# Side-chain substitutions in a minibinder against a GreA/GreB domain protein

The target was the transcription elongation factor GreA/GreB N-terminal domain-containing protein from Streptomyces, or possibly one domain of it.

Target sequence: MSEGLVLKVQQLEQIWADVESKLDQRRRDEVGDYIAKAKQALKDGNEPAGYSAADRGLTVLKTARV

Starting binder sequence: NEDEGLSPEERALKSRLAKLFILLDVIDPFGKVTQLVRRSGGDPRLRELARRIRAIIGRILAIINNPDVPNSEAEALKAEAEAIAAEAEALA

Modelled complex:
Amino acid sequence: MSEGLVLKVQQLEQIWADVESKLDQRRRDEVGDYIAKAKQALKDGNEPAGYSAADRGLTVLKTARV
Amino acid sequence: NEDEGLSPEERALKSRLAKLFILLDVIDPFGKVTQLVRRSGGDPRLRELARRIRAIIGRILAIINNPDVPNSEAEALKAEAEAIAAEAEALA
Repeated sequence: MSEGLVLKVQQLEQIWADVESKLDQRRRDEVGDYIAKAKQALKDGNEPAGYSAADRGLTVLKTARV
Repeated sequence: NEDEGLSPEERALKSRLAKLFILLDVIDPFGKVTQLVRRSGGDPRLRELARRIRAIIGRILAIINNPDVPNSEAEALKAEAEAIAAEAEALA
């Protein structure tokens, strides 16, 4: 189990919860899907897939704040 | 600058979000160093460097909800973590 990936998903969820009212529905759903993929990868022990999914979710959040 | 016209609540949220993004940037080098520790079979020098980055994560978390702490303090903590990660890579 990767402590770093667990922390990354936890903080990504916090940002998502903080901004959900400011995101359009498409972006809310997209980030939620990436978080779910990262959580599934954690459950599967697939660190590369977990980091990839978390990074993609983070990118959506970073671009939406513009 | 985009702070003009923001309510105190909006400024606090903007401060918190900036610090959370900075924290996420620290988590990546933390993960890299913990992987180096595992690959080394638990080298105590690498373990100490990982501990120091984890402590920096805690320090950012301690200021995450405090808009009176400027985001530059979180950026300085991030820079410190990045330097520690570079040291770990040099040892590995």

Every structure and binding outcome here is a prediction drawn from modeling, not a measurement.

## Round 1: D28Y+G31V

The pair D28Y+G31V, in the binder's first helix, was strongly disfavored by the calculation. Binder D28 had formed a salt bridge with target K8, despite lying near the negative target D55, whereas Y28 found no lasting partner. Binder V31 rested against target Y51, which glycine had only grazed. Losing the salt bridge probably hurt, although the two effects could not be separated. The starting design remained the current lead.

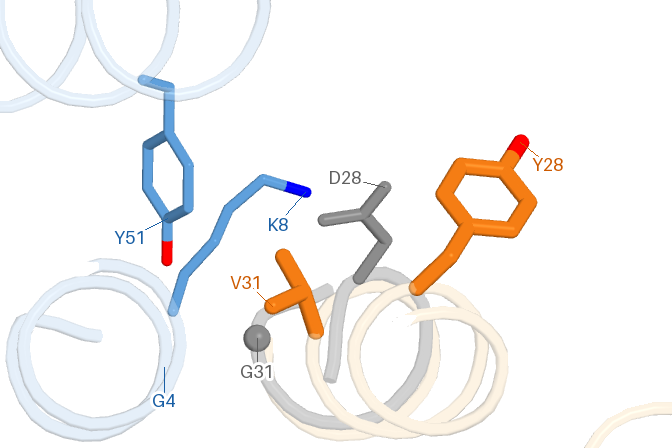
D28Y+G31V near target G4, K8 and Y51, with old side chains in gray, new ones in orange and target residues in blue. Dashes in these pictures mark polar contacts in a single prediction; only those that persist from model to model count as bonds in the text.

## Round 2: K32R

The calculation favored K32R, also in the first helix, and this variant became the current lead. Neither lysine nor arginine at binder position 32 kept in contact with the target. The substitution preserved the positive charge while spreading it over a broader group, but the contacts did not explain the gain.

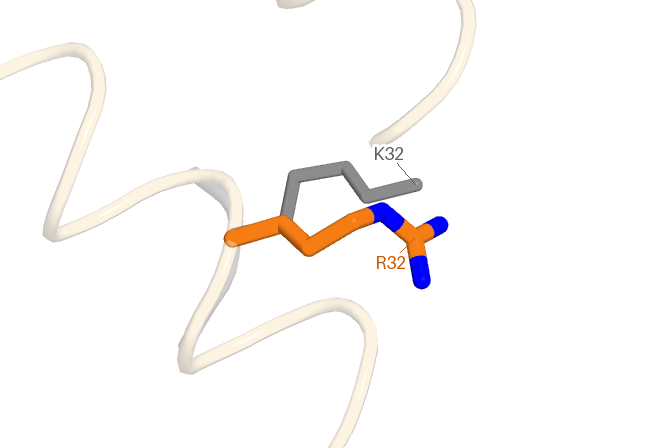
K32R, with no target residue close enough to be drawn.

## Round 3: F30Y+P67V

F30Y+P67V was favored, and both substitutions joined R32 in the current lead. In the binder's first helix, F30 had lain against target E3, G4 and L7. Tyrosine kept those contacts and added a hydrogen bond to E3, while binder position 67, in a loop, had no steady partner before or after. The new bond was a plausible source of the gain, but neither substitution was tested alone.

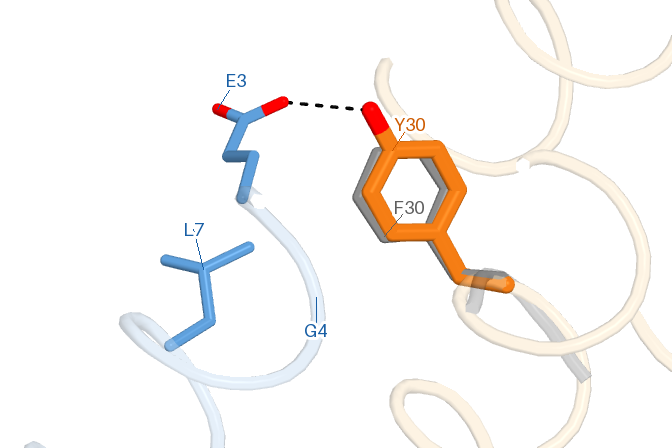
F30Y beside target E3, G4 and L7.

## Round 4: L23S

L23S was strongly disfavored relative to the current lead. Binder L23, in the first helix, had packed against target Q11, and serine made a hydrogen bond to it instead. Elsewhere, binder L61 reached Q11 and binder F21 lost contact with target R65. A small hydroxyl group, which can bond equally well to water, was apparently a poor replacement for leucine's nonpolar surface.

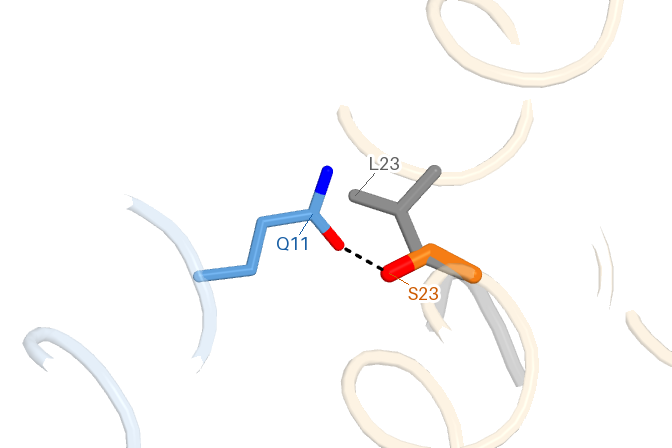
L23S next to target Q11.

## Round 5: Y30K

The calculation came out heavily against Y30K. Binder Y30 had covered target E3, G4 and L7 and hydrogen-bonded to E3, but the lysine variant could not be placed reliably on the target. Although lysine could in principle pair with E3, the result suggested that a flexible charged chain could not stand in for the ring.

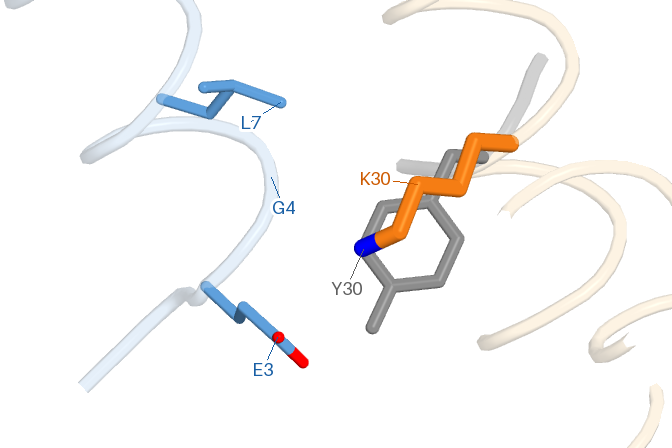
Y30K with target E3, G4 and L7.

## Round 6: L13H

L13H, early in the binder's first helix, was disfavored by a wide margin. Histidine lay against target D18, as leucine had. Binder L17 lost its own contact with D18, while binder L24 gained one with target I15. These modest shifts offered no clear explanation for so large a drop.

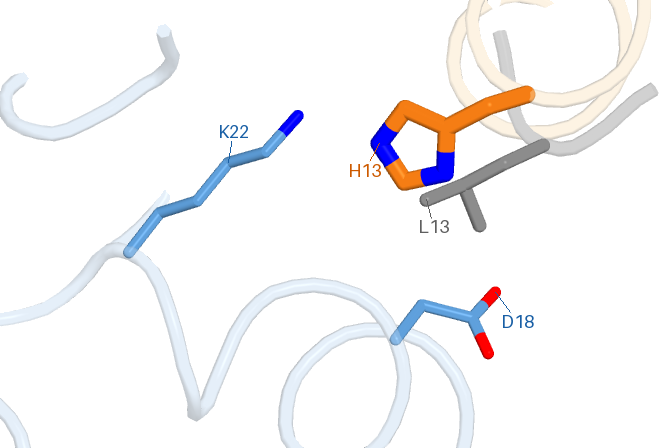
L13H near target D18 and K22.

## Round 7: L13G+G31S

The combination L13G+G31S was disfavored, leaving the current lead unchanged. Binder G13 gave up the contact with target D18, while binder S31 packed against target Y51 and hydrogen-bonded to it. Binder L17, Y30 and R54 also lost touch with target D18, G4 and L7, respectively. The lost packing, perhaps together with glycine's tendency to loosen a helix, may have outweighed the new bond.

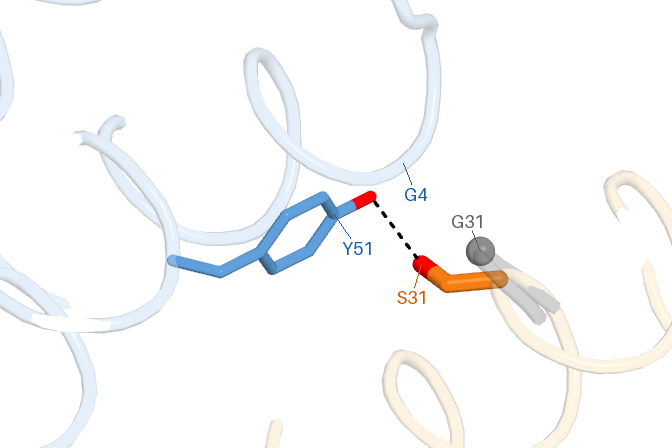
G31S beside target G4 and Y51.

## Round 8: D25Y+Y30F

D25Y+Y30F was strongly disfavored by the calculation. In the current lead, binder D25 of the first helix only brushed target K62, and binder Y30 hydrogen-bonded to target E3. The variant lacked both that negative charge and that hydroxyl, and had no dependable binding pose. Since the starting design had formed an interface with F30, the reversion alone seemed unlikely to account for everything, but D25Y was never tested separately.

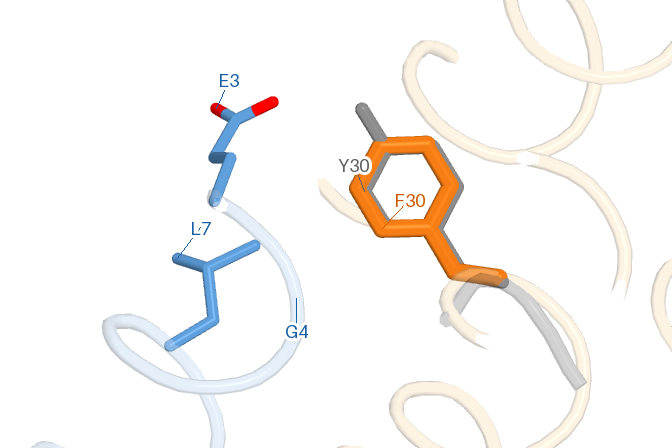
Y30F near target E3, G4 and L7, with the variant laid onto the earlier design's pose.

## Round 9: L13Y

L13Y was neither favored nor disfavored, so the current lead kept leucine. Binder Y13 left target D18, leaned on target K22 and hydrogen-bonded to the backbone of target V66. Among the accompanying shifts, binder L17 traded target D18 for V66, and binder F21 traded target R65 for L61. Gains and losses appeared to cancel, suggesting that a large ring was acceptable here when it found partners of its own.

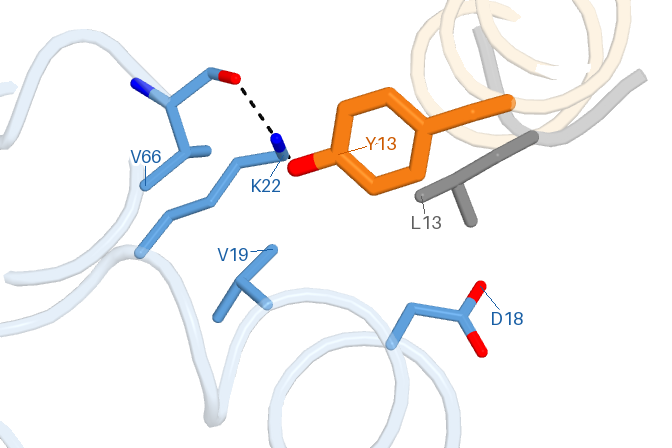
L13Y among target D18, V19, K22 and V66.

## Round 10: L13V+L20F

The calculation strongly disfavored L13V+L20F. The shorter binder V13 lost target D18 and scarcely reached target K22, and binder L17 also parted from D18. In the middle of the first helix, binder L20 had touched target Q14 and I15, but phenylalanine retained only I15. Thinner packing and valine's low preference for helices were both possible causes.

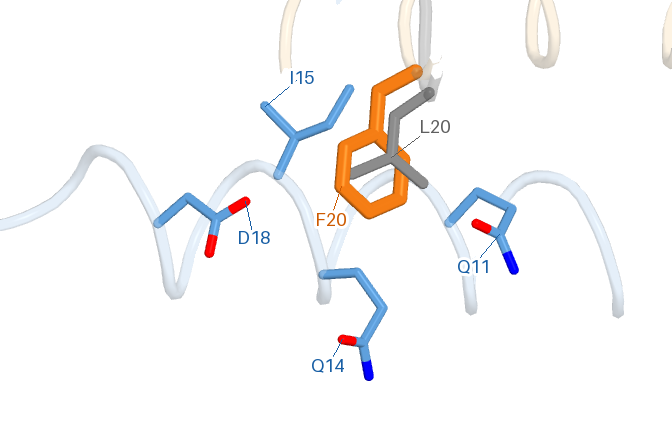
L20F facing target Q11, Q14, I15 and D18.

## Round 11: I27L+D28T

I27L+D28T, at adjacent first-helix positions, was disfavored. Binder L27 kept isoleucine's contacts with target L7 and K8 but missed G4. Binder T28 replaced the salt bridge with hydrogen bonds to target K8 and D55 and touched target Y51. Farther away, binder L13 and L17 left target D18, and binder R16 lost its bond to target Q14. Relieving the repulsion near D55 and adding some contacts elsewhere apparently did not repay these losses.

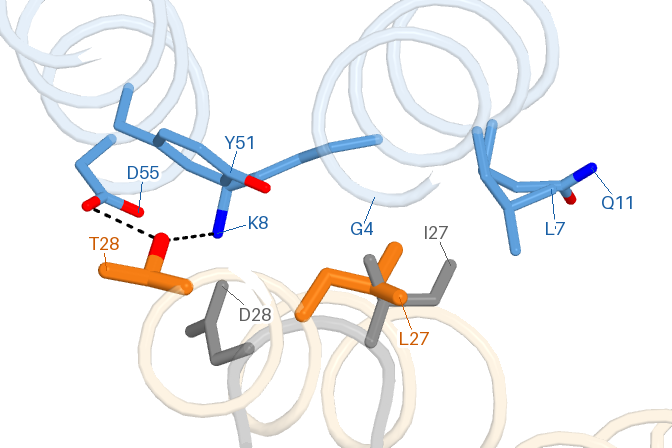
I27L+D28T with target G4, L7, K8, Q11, Y51 and D55.

## Round 12: R16Y+L23P

The calculation disfavored R16Y+L23P. Binder R16, in the first helix, had made a salt bridge with target D18 and a hydrogen bond to target Q14. Tyrosine touched and hydrogen-bonded to D18 but offered no charge. Binder P23 still met target Q11, while binder L13 and L17 lost packing contacts. The missing charge pair, proline's tendency to distort a helix, or both could have been responsible.

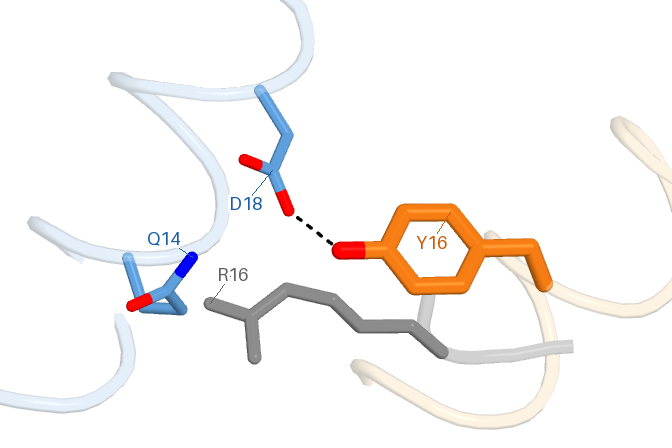
R16Y beside target Q14 and D18.

## Round 13: G31F

G31F was disfavored and was not carried forward. Where binder G31 had hardly reached target Y51, phenylalanine contacted target S2, E47 and Y51. However, the neighboring binder Y30 no longer packed against target E3. The added bulk may have disturbed the fit next door, an example of extra contacts failing to improve predicted binding.

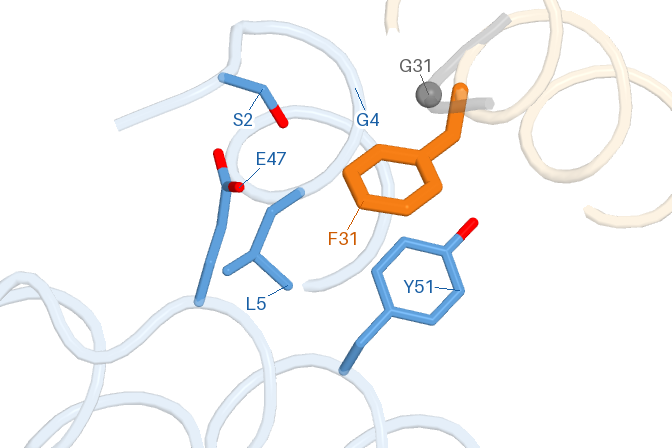
G31F near target S2, G4, L5, E47 and Y51.

## Round 14: F21I+R54N

F21I+R54N was heavily disfavored. Binder F21, in the first helix, had spanned target I15, L58, K62 and R65. Binder R54, in the second, had formed a salt bridge with target E3 and touched target L7. The variant gave no trustworthy pose, so its contacts could not be read. Losing either the broad aromatic surface or the charge pair might have been costly.

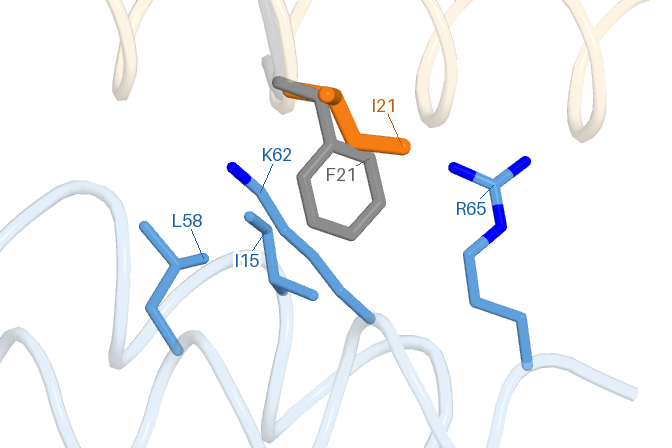
F21I near target I15, L58, K62 and R65, with the variant laid onto the earlier design's pose.

## Round 15: L24N

L24N was disfavored by the calculation. Binder L24, in the first helix, had nestled among target K8, Q11 and L58, and asparagine kept only L58. New contacts from binder F21 to target L61 and from binder I27 to target Q11 did not compensate. The site seemed to prefer a nonpolar side chain, which can lie along the carbon portions of lysine and glutamine.

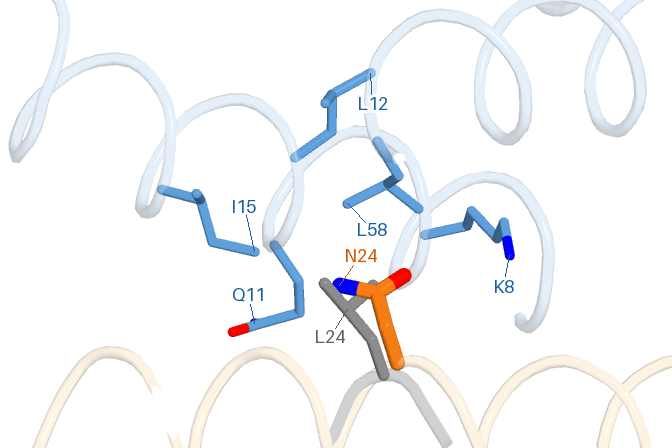
L24N among target K8, Q11, L12, I15 and L58.

## Round 16: D28H

The single substitution D28H was strongly disfavored. Binder H28 rested against target Y51 but made no salt bridge with target K8, and binder F21 lost target R65. Tyrosine, threonine and histidine had now each replaced D28 in a disfavored variant. This isolated change gave the clearest sign that pairing with K8 was worth the nearness of target D55.

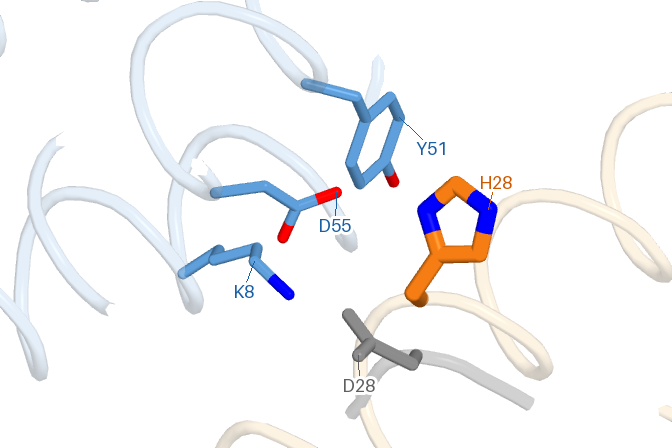
D28H beside target K8, Y51 and D55.

## Round 17: Y30G

The calculation disfavored Y30G by a large margin. Glycine removed the binder side chain that had met target E3, G4 and L7, and no reliable complex emerged. Together with the lysine result, this pointed to the aromatic ring as an anchor, although extra backbone flexibility might also have contributed.

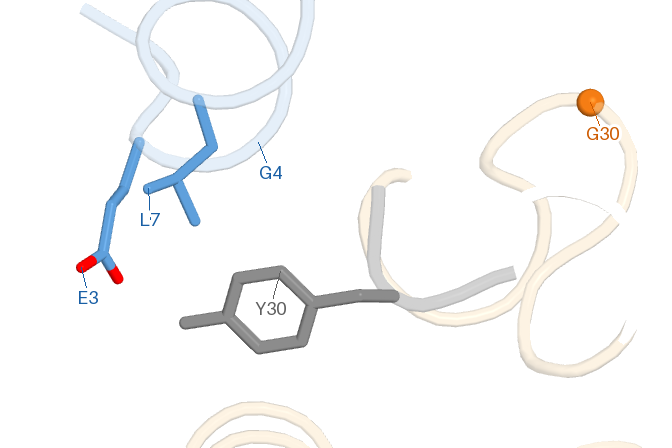
Y30G near target E3, G4 and L7, with the variant laid onto the earlier design's pose.

## Round 18: R16E

The charge reversal R16E was strongly disfavored. Binder R16 had engaged target Q14 and D18, whereas the glutamate variant could not be positioned with confidence. In the earlier arrangement, its carboxylate would have faced that of D18, probably turning an attraction into a repulsion.

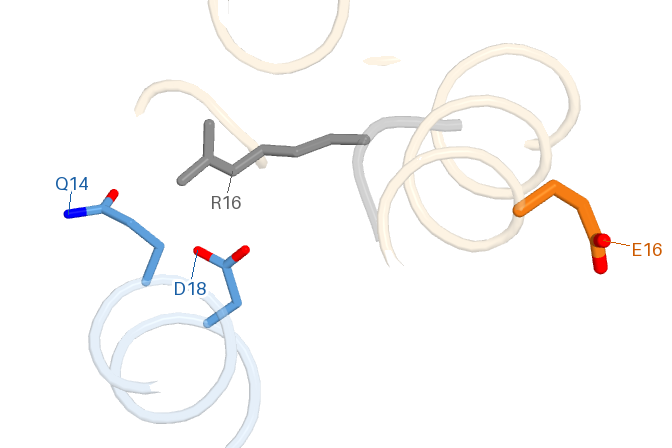
R16E near target Q14 and D18, with the variant laid onto the earlier design's pose.

## Round 19: L20R

L20R was favored by the calculation and entered the current lead. Binder R20 preserved leucine's packing against target Q14 and I15 and added hydrogen bonds to target Q11 and Q14. Meanwhile, binder R16 lost its bond to Q14, and binder L17 and F21 left target D18 and L58, respectively. Arginine probably suited this mixed surface because its carbon chain could cover I15 while its polar tip reached the glutamines.

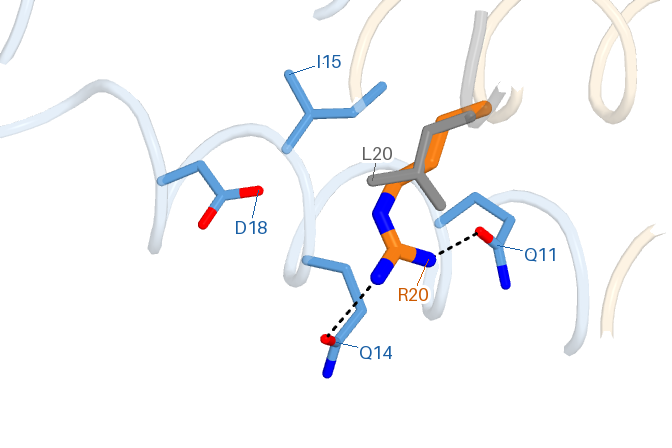
L20R facing target Q11, Q14, I15 and D18.

## The final design and what the target wants

The best design carried L20R+F30Y+K32R+P67V. It was strongly favored over the starting design, and its interface was predicted with confidence.

Final binder sequence: NEDEGLSPEERALKSRLAKRFILLDVIDPYGRVTQLVRRSGGDPRLRELARRIRAIIGRILAIINNVDVPNSEAEALKAEAEAIAAEAEALA

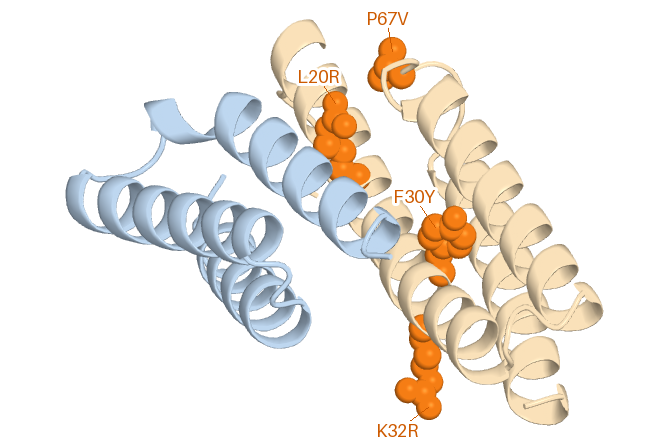
The whole final complex, with the target in pale blue, the binder in pale orange and the side chains that differ from the start as orange spheres.

The predictions favored an interface carried mainly by the binder's first helix. Nonpolar binder residues L17, F21, L23, L24 and I27 covered the target helix from G4 to V19 and reached target L58 and K62. Single substitutions supported keeping leucine at positions 23 and 24. Binder position 30 called for an aromatic ring beside target E3 and L7, with tyrosine also offering a hydrogen bond. Position 13 accepted leucine or tyrosine.

Around that packing, the predictions favored matched polar partners: binder R16 with target D18, binder D28 with target K8, and binder R20 with target Q11 and Q14. Binder R38 and R54 formed modeled salt bridges with target E47 and E3, respectively, though neither was tested alone. Arginine was preferred to lysine at binder position 32, for reasons the contacts did not reveal.

The changes to avoid, according to the predictions, were reversing the charge at binder position 16, giving up the acid at 28, removing the ring at 30, putting small polar residues at 23 or 24, and placing histidine at 13. Position 31 was best left as glycine, since every variant with a larger residue there was disfavored despite closer contact with target Y51.